Student: What surface of the target does the binder cover?

Tutor: The target is a halobacterial output domain-containing protein from Halobacteria. The site spans a helical stretch bearing aromatic and acidic side chains, the neighboring strands and loops, and a short helical turn. All structures and binding effects here are computed estimates, untested by experiment.

Student: The target sequence is: MVVAPESIWEMFEDLFVREYENAVVYADFDRETVLHEGEVRVLANGWVELPTGRVLSPESVHHIDAK

The starting 81-residue minibinder is: SNKYERMDKVVERIEQMAKETGNPMAVLDIILSIAKNFAERMAKIQANPDDAKLIREVAREFAEANAKLVVKVKAIAKAMS

Predicted structure:
């Protein structure tokens, strides 16, 4: 879309992010494998961003609990 | 910052952009089309039990915020039509 530049999309990004201070990210539904514990950001595209800058795909994340 | 403050700021930016452009209705229609696609993506996440519980809850919150944005953008479009 030519008329919807990156600036329009950037406006939507401010609305569609969630930050959690104390989340536990599991690789499995049974909560046996912990990928990360602590701060996470859930992005509009479904990816999970860690404080280290690493992003986890929706396919690698099976369960997240917010403490 | 609180999501209602972010919503107001985004709506102000959209309204200003529409006022400054030579084709405001086309710009607003594009924004509404993006919001529609986003709503469809959020509905699919909410409906998929294989997605993580927190991600499904976030998708519900995003869908609610997106619906509010659509109402506000449509009001701008009506006022300018």
């Amino acid at each position: 879309m030519v008329v919807a530049p990156e600036s329009i999309w950037e406006m939507f990004e401010d609305l569609f992010v969630r930050e959690y201070e104390n989340a536990v990210v599991y690789a499995d539904f049974d909560r046996e494998t912990v990928l990360h514990e602590g701060e996470v950001r859930v992005l509009a595209n479904g990816w999970v961003e860690l404080p280290t800058g690493r992003v986890l795909s929706p396919e690698s994340v099976h369960h997240i609990d917010a403490k | 910052s609180n999501k209602y403050e972010r919503m107001d700021k985004v709506v102000e930016r959209i309204e200003q952009m529409a006022k400054e452009t030579g084709n405001p209705m086309a710009v607003l229609d594009i924004i509404l089309s993006i919001a529609k696609n986003f709503a469809e993506r959020m509905a699919k996440i909410q409906a998929n039990p294989d997605d993580a519980k927190l991600i499904r809850e976030v998708a519900r919150e995003f869908a609610e915020a997106n619906a509010k944005l659509v109402v506000k953008v449509k009001a701008i479009a009506k006022a300018m039509s």

What happens with the binder edits D51Y, in a loop, and F62N, in helix 3?

Tutor: The pair is expected to enhance affinity greatly, and this design becomes the template, the best so far, on which further edits are made. The starting binder has no reliably modeled placement. Now Tyr51 rests against the target's Pro58 and Glu59 and hydrogen-bonds to the latter, while Asn62 lies against target Phe16 and hydrogen-bonds to its backbone. Both could help anchor the binder, but their contributions cannot be separated.

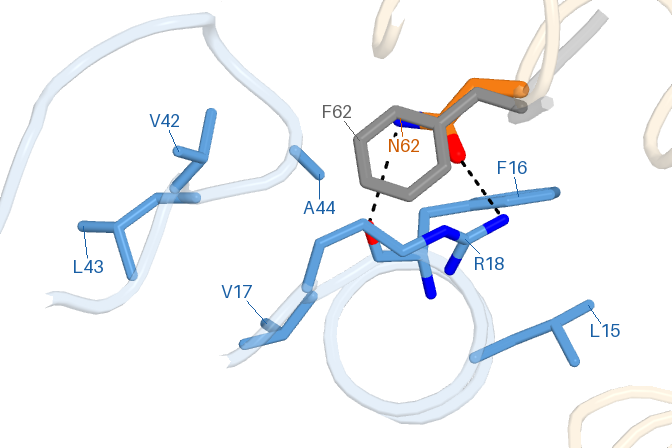
F62N is shown near target Phe16 and Arg18, with the old side chain gray, the new one orange and target residues blue. Here and below, any dashes link polar atoms that lie close in one sampled model; the discussion ignores those that don't recur across predictions.

Student: What about R13F, in helix 1?

Tutor: It is predicted to be neutral, so the template stays. Phenylalanine leans on target Met11 just as arginine does, and arginine's long carbon stem may already supply what the ring offers.

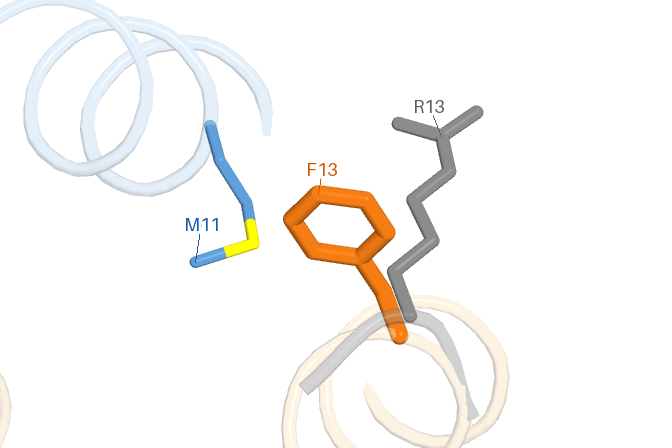
R13F is shown beside target Met11.

Student: How do Y51L and N62D fare together?

Tutor: This design is a poorer predicted binder and is set aside. Leu51 still meets target Pro58 and Glu59, without the hydrogen bond. Asp62 gains a salt bridge to target Arg18 but loses the bond to the Phe16 backbone, perhaps because aspartate lacks asparagine's amide donor. Helix 3 also loses contact with target Val42 and Val48. Either edit could be responsible.

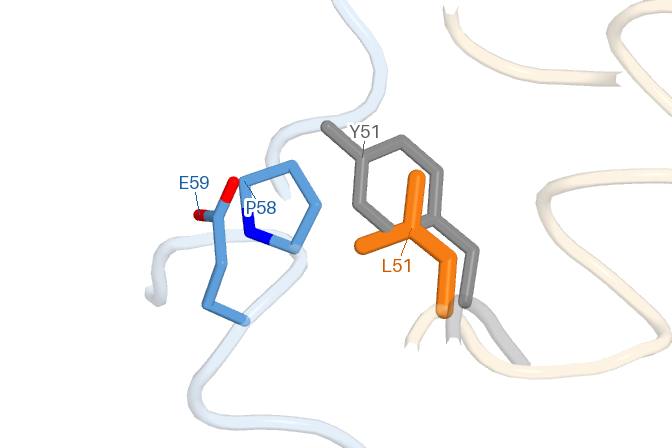
Y51L is shown with target Pro58 and Glu59.

Student: And I30H, in helix 2?

Tutor: Predicted affinity hardly moves, and Ile30 stays. Isoleucine only grazes target Ile8, and histidine only grazes Pro5 and Ile8, which suggests a peripheral position.

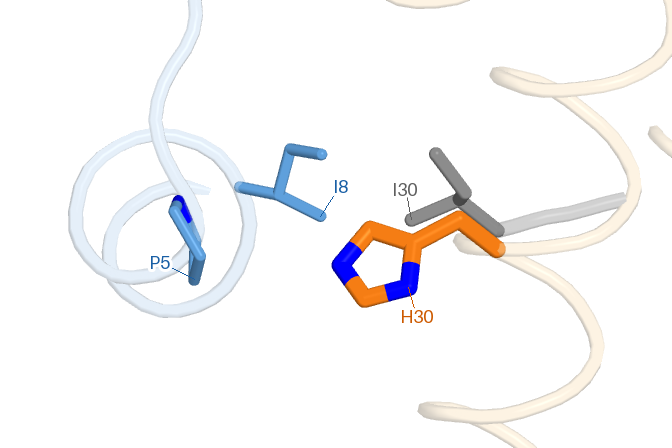
I30H is shown near target Pro5 and Ile8.

Student: What does R13L do?

Tutor: The predicted effect is negligible, so the template keeps arginine. Leucine also sits against target Met11, a contact that apparently needs no positive charge.

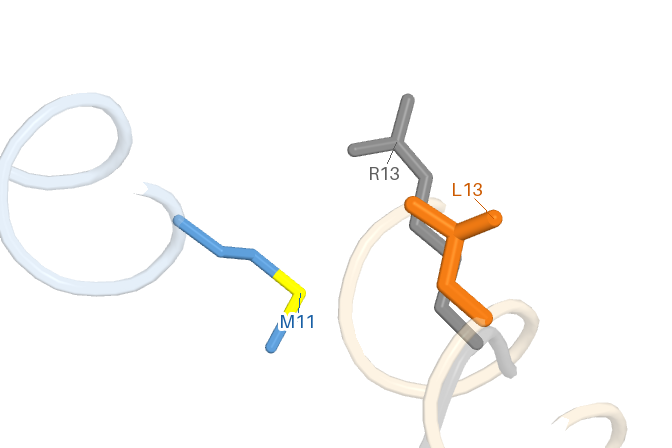
R13L is shown next to target Met11.

Student: Suppose the loop takes both D50K and Y51A?

Tutor: Together they are predicted to be neutral, and the pair is not kept. Lys50, like aspartate, only brushes the target. Ala51 retains contact with target Pro58 but lets go of Glu59, which hydrogen-bonds to binder Asn48 instead. Tyrosine may be replaceable, or gains and losses may cancel.

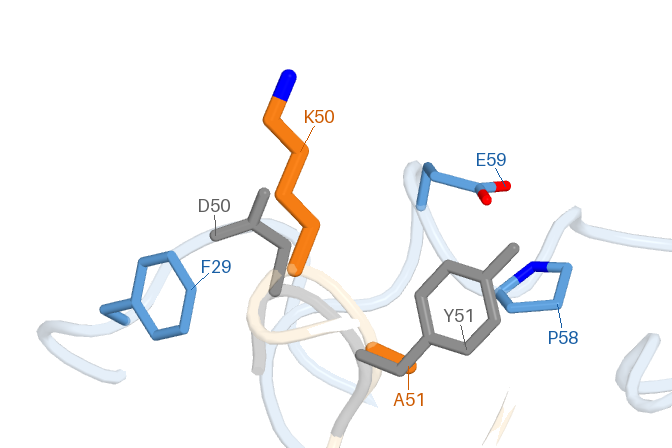
D50K and Y51A are shown with target Phe29, Pro58 and Glu59.

Student: How about V10S in helix 1 with A52V in the loop?

Tutor: Expected affinity is about the same, leaving the template unchanged. Position 10 shifts from target Leu15 to Met11, and the larger Val52 reaches target Val61 and His62 in place of His63. Binder Arg6 gains a hydrogen bond to the target backbone while Ile55 loses some nonpolar contact, possibly an even trade.

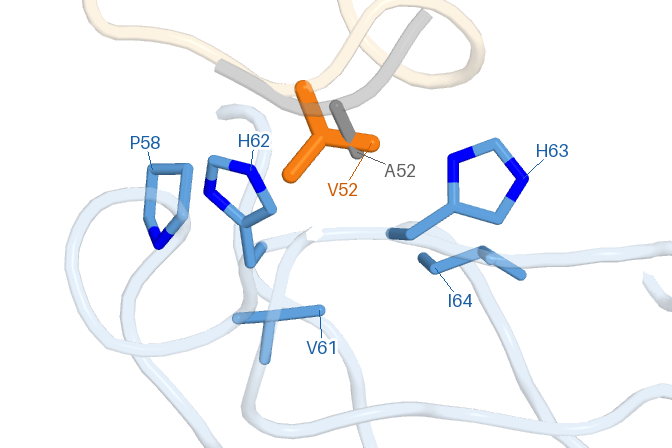
A52V is shown beside target Val61, His62, His63 and Ile64.

Student: What comes of N37V, in helix 2?

Tutor: The predicted effect is strongly positive, and this design becomes the template. Asn37 has no stable partner on the target, whereas Val37 settles against Trp9. A small nonpolar side chain probably suits that indole ring better than an amide that prefers water. Binder Phe38 and Arg41 also gain contacts with target Glu13 and Asn45, respectively, and Arg6 bonds to the backbone of target Val17, although Ala65 slips away from target Phe16.

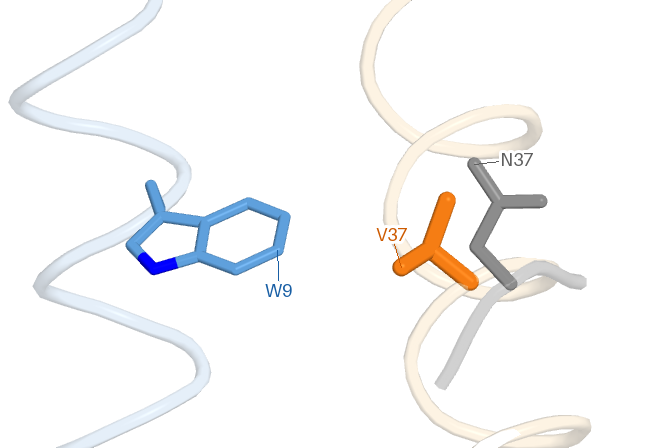
N37V is shown with target Trp9.

Student: And A65M, in helix 3?

Tutor: It is predicted to be neutral and is not adopted. Methionine reaches target Leu15 and Phe16, where alanine only skims Phe16. The contacts do not explain why the added packing brings no benefit.

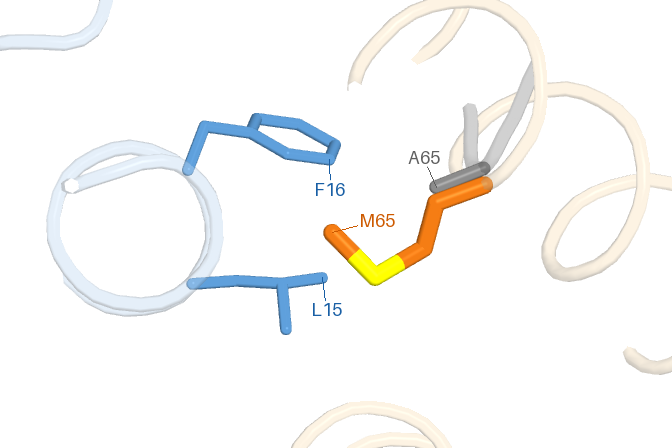
A65M is shown near target Leu15 and Phe16.

Student: What does I55N do in that same helix?

Tutor: It is expected to reduce affinity sharply, so Ile55 stays. Isoleucine nestles among target Gly46, Val48, Pro58 and Ile64. Asparagine exchanges that packing for a hydrogen bond to the Gly46 backbone, and binder Val58 loses touch with target Tyr20. The bond probably cannot repay the cost of putting a polar group in a hydrophobic patch.

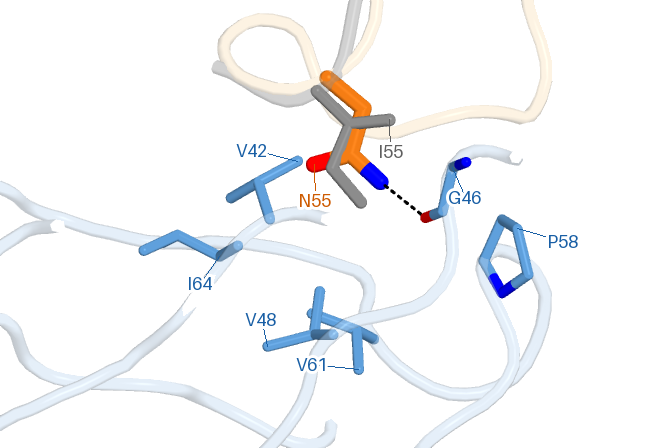
I55N is shown among target Gly46, Val48, Pro58 and Ile64.

Student: How does F38W, in helix 2, compare with the template?

Tutor: It is a comparable predicted binder, and Phe38 is retained. Both rings contact target Trp9, Phe12, Glu13, Phe16 and Ala44. This largely aromatic site seems to have room for the bigger ring, though binder Arg41 parts from target Asn45.

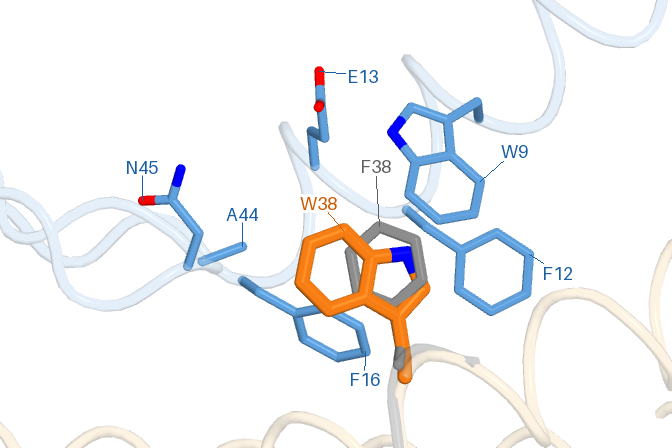
F38W is shown with target Trp9, Phe12 and Phe16.

Student: What about R13A?

Tutor: Little change in affinity is expected, and the template stands. Alanine scarcely reaches target Met11. Since arginine, phenylalanine, leucine and alanine all fare alike, packing from position 13 appears to contribute little.

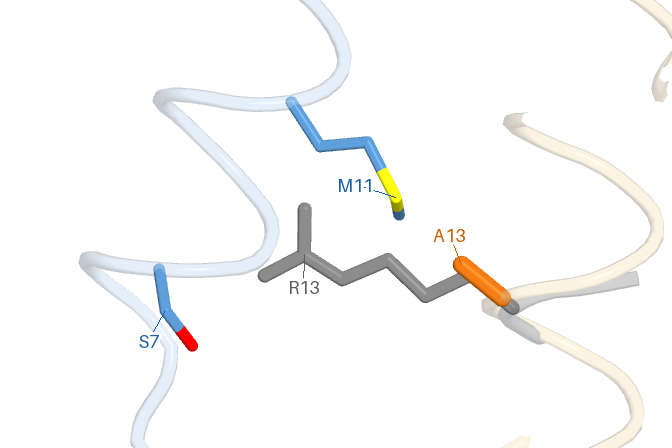
R13A is shown near target Ser7 and Met11.

Student: And D50K by itself?

Tutor: This edit is predicted to be beneficial and joins the template. Asp50 makes only glancing contact with target Pro58 and His62, as Lys50 does with Val61, so local packing offers no explanation. Replacing a negative charge with a positive one may suit this acidic target at longer range. Farther away, binder Met17 gains contact with target Met1.

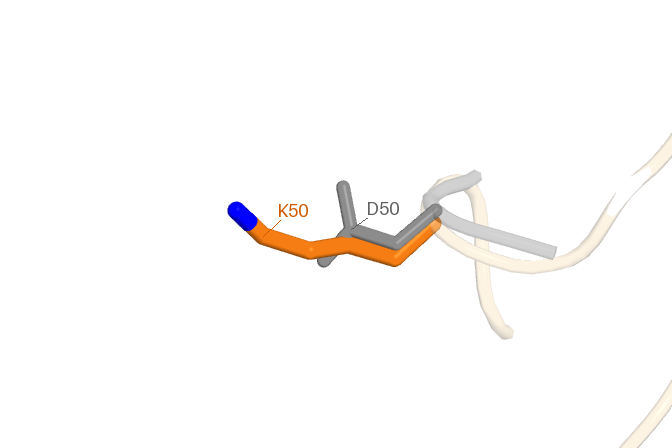
D50K is shown with no target residue close enough to be drawn.

Student: What happens with R41K in helix 2 plus A52R in the loop?

Tutor: The design is a far poorer predicted binder, and neither edit is kept. Position 41 moves from target Asn45 to Trp9. Arg52 hydrogen-bonds to target His62, where alanine rests on His63, while binder Tyr51 and Ile55 lose packing against target Glu59 and Val48, respectively. The bulky arginine may displace the loop, but the lysine could also contribute.

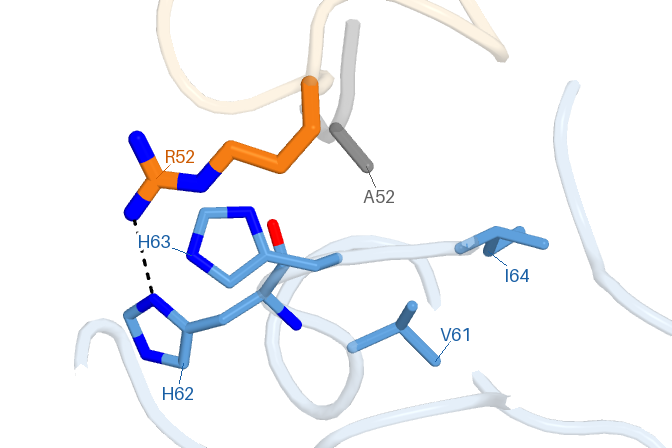
A52R is shown beside target His62 and His63.

Student: How about F38R with R41H?

Tutor: The predicted effect is strongly negative, so the template is unchanged. His41 preserves the contact with target Asn45. Arg38 keeps target Phe12 and forms a salt bridge with Glu13, but gives up Trp9, Phe16 and Ala44, and helix 1 loses contacts too. A charge pair seems a poor substitute for a ring here, though two edits are involved.

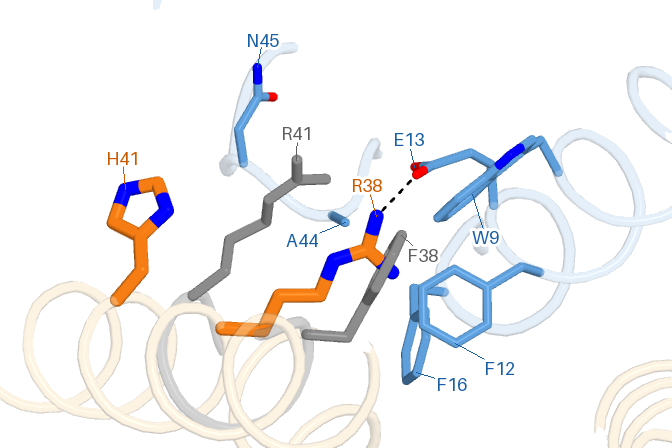
F38R and R41H are shown with target Trp9, Phe12, Glu13, Phe16 and Asn45.

Student: What does F38R do alone?

Tutor: It is predicted to be deleterious, though less so than the pair, and is dropped. Of phenylalanine's target partners, arginine holds only Phe16, with no salt bridge, and the contacts of helix 1 rearrange. This supports a need for an aromatic side chain at 38, and suggests that R41H adds to the damage when paired with it.

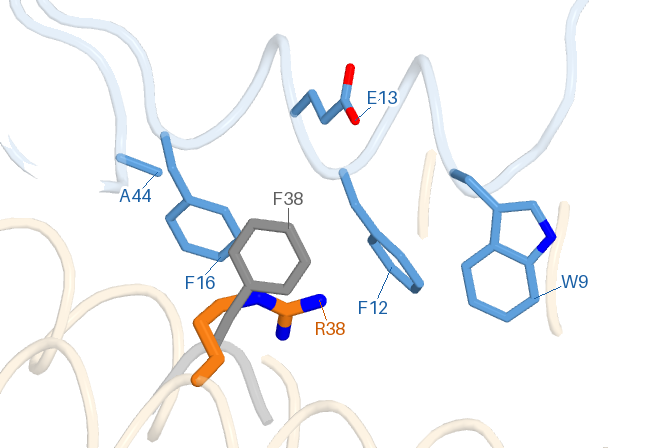
F38R is shown among target Trp9, Phe12, Glu13 and Phe16.

Student: What is the effect of L54E, in helix 3?

Tutor: It is predicted to be neutral, and Leu54 remains. Leucine lies against target Tyr20 and Ile64. Glutamate trades Tyr20 for His63 and hydrogen-bonds to the Ile64 backbone, but approaches the target's negatively charged Asp65. The new bond and the repulsion may offset each other.

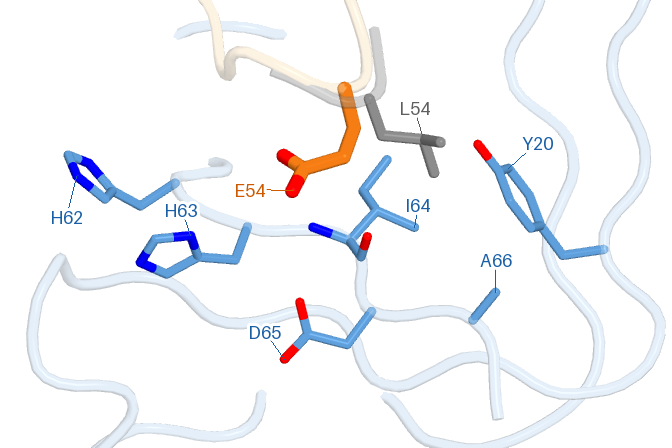
L54E is shown with target Tyr20, His63, Ile64 and Asp65.

Student: And M7L, in helix 1?

Tutor: Predicted affinity is essentially unchanged, so Met7 stays. Either side chain only skims target Leu15, and the small shifts in contacts elsewhere seem to balance out.

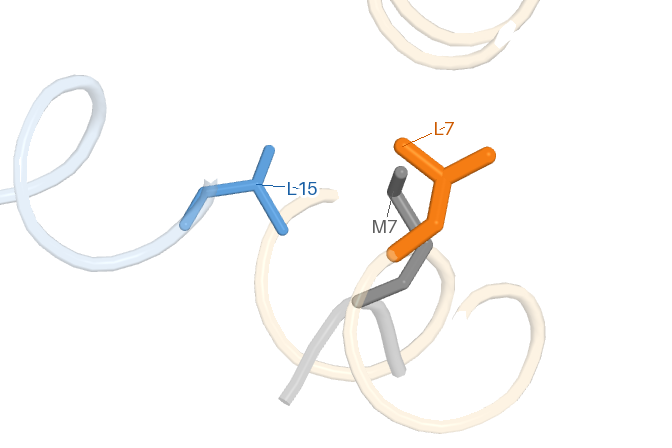
M7L is shown near target Leu15.

Student: Which design comes out best overall?

Tutor: The template carrying N37V, D50K, D51Y and F62N, a far better predicted binder than the start, with a confidently modeled interface. Its sequence is: SNKYERMDKVVERIEQMAKETGNPMAVLDIILSIAKVFAERMAKIQANPKYAKLIREVARENAEANAKLVVKVKAIAKAMS

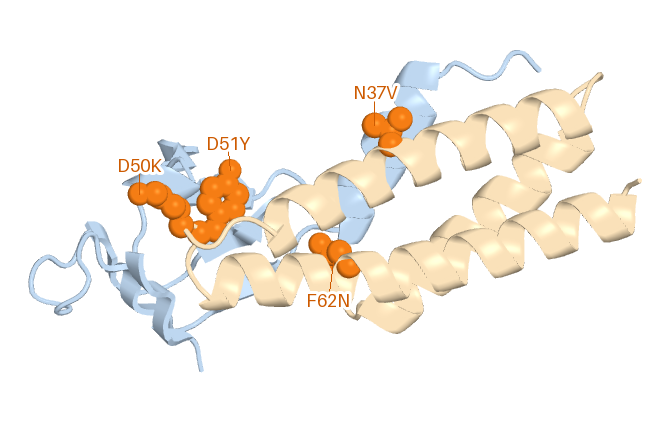
The whole complex is shown with the target pale blue, the binder pale orange and the side chains from N37V, D50K, D51Y and F62N as orange spheres.

Student: So what does this target want from a binder?

Tutor: The predictions favor nonpolar cover for two patches. Around the target's Trp9, Phe12 and Phe16, they favor a small hydrophobic residue such as valine at binder position 37 and an aromatic ring, phenylalanine or tryptophan, at 38. Against target Val48, Pro58 and Ile64, they favor a hydrophobic side chain such as isoleucine at 55. Binder Tyr51 and Asn62, which combine packing with hydrogen bonds, are favored as a pair, and lysine is preferred to aspartate at 50.

Binder positions 7, 13, 30, 54 and 65 tolerate the substitutions tried. The predictions argue against arginine at 38, asparagine at 55, and the combinations Y51L with N62D and R41K with A52R. Above all, they disfavor giving up packing in either hydrophobic patch for a new hydrogen bond or salt bridge.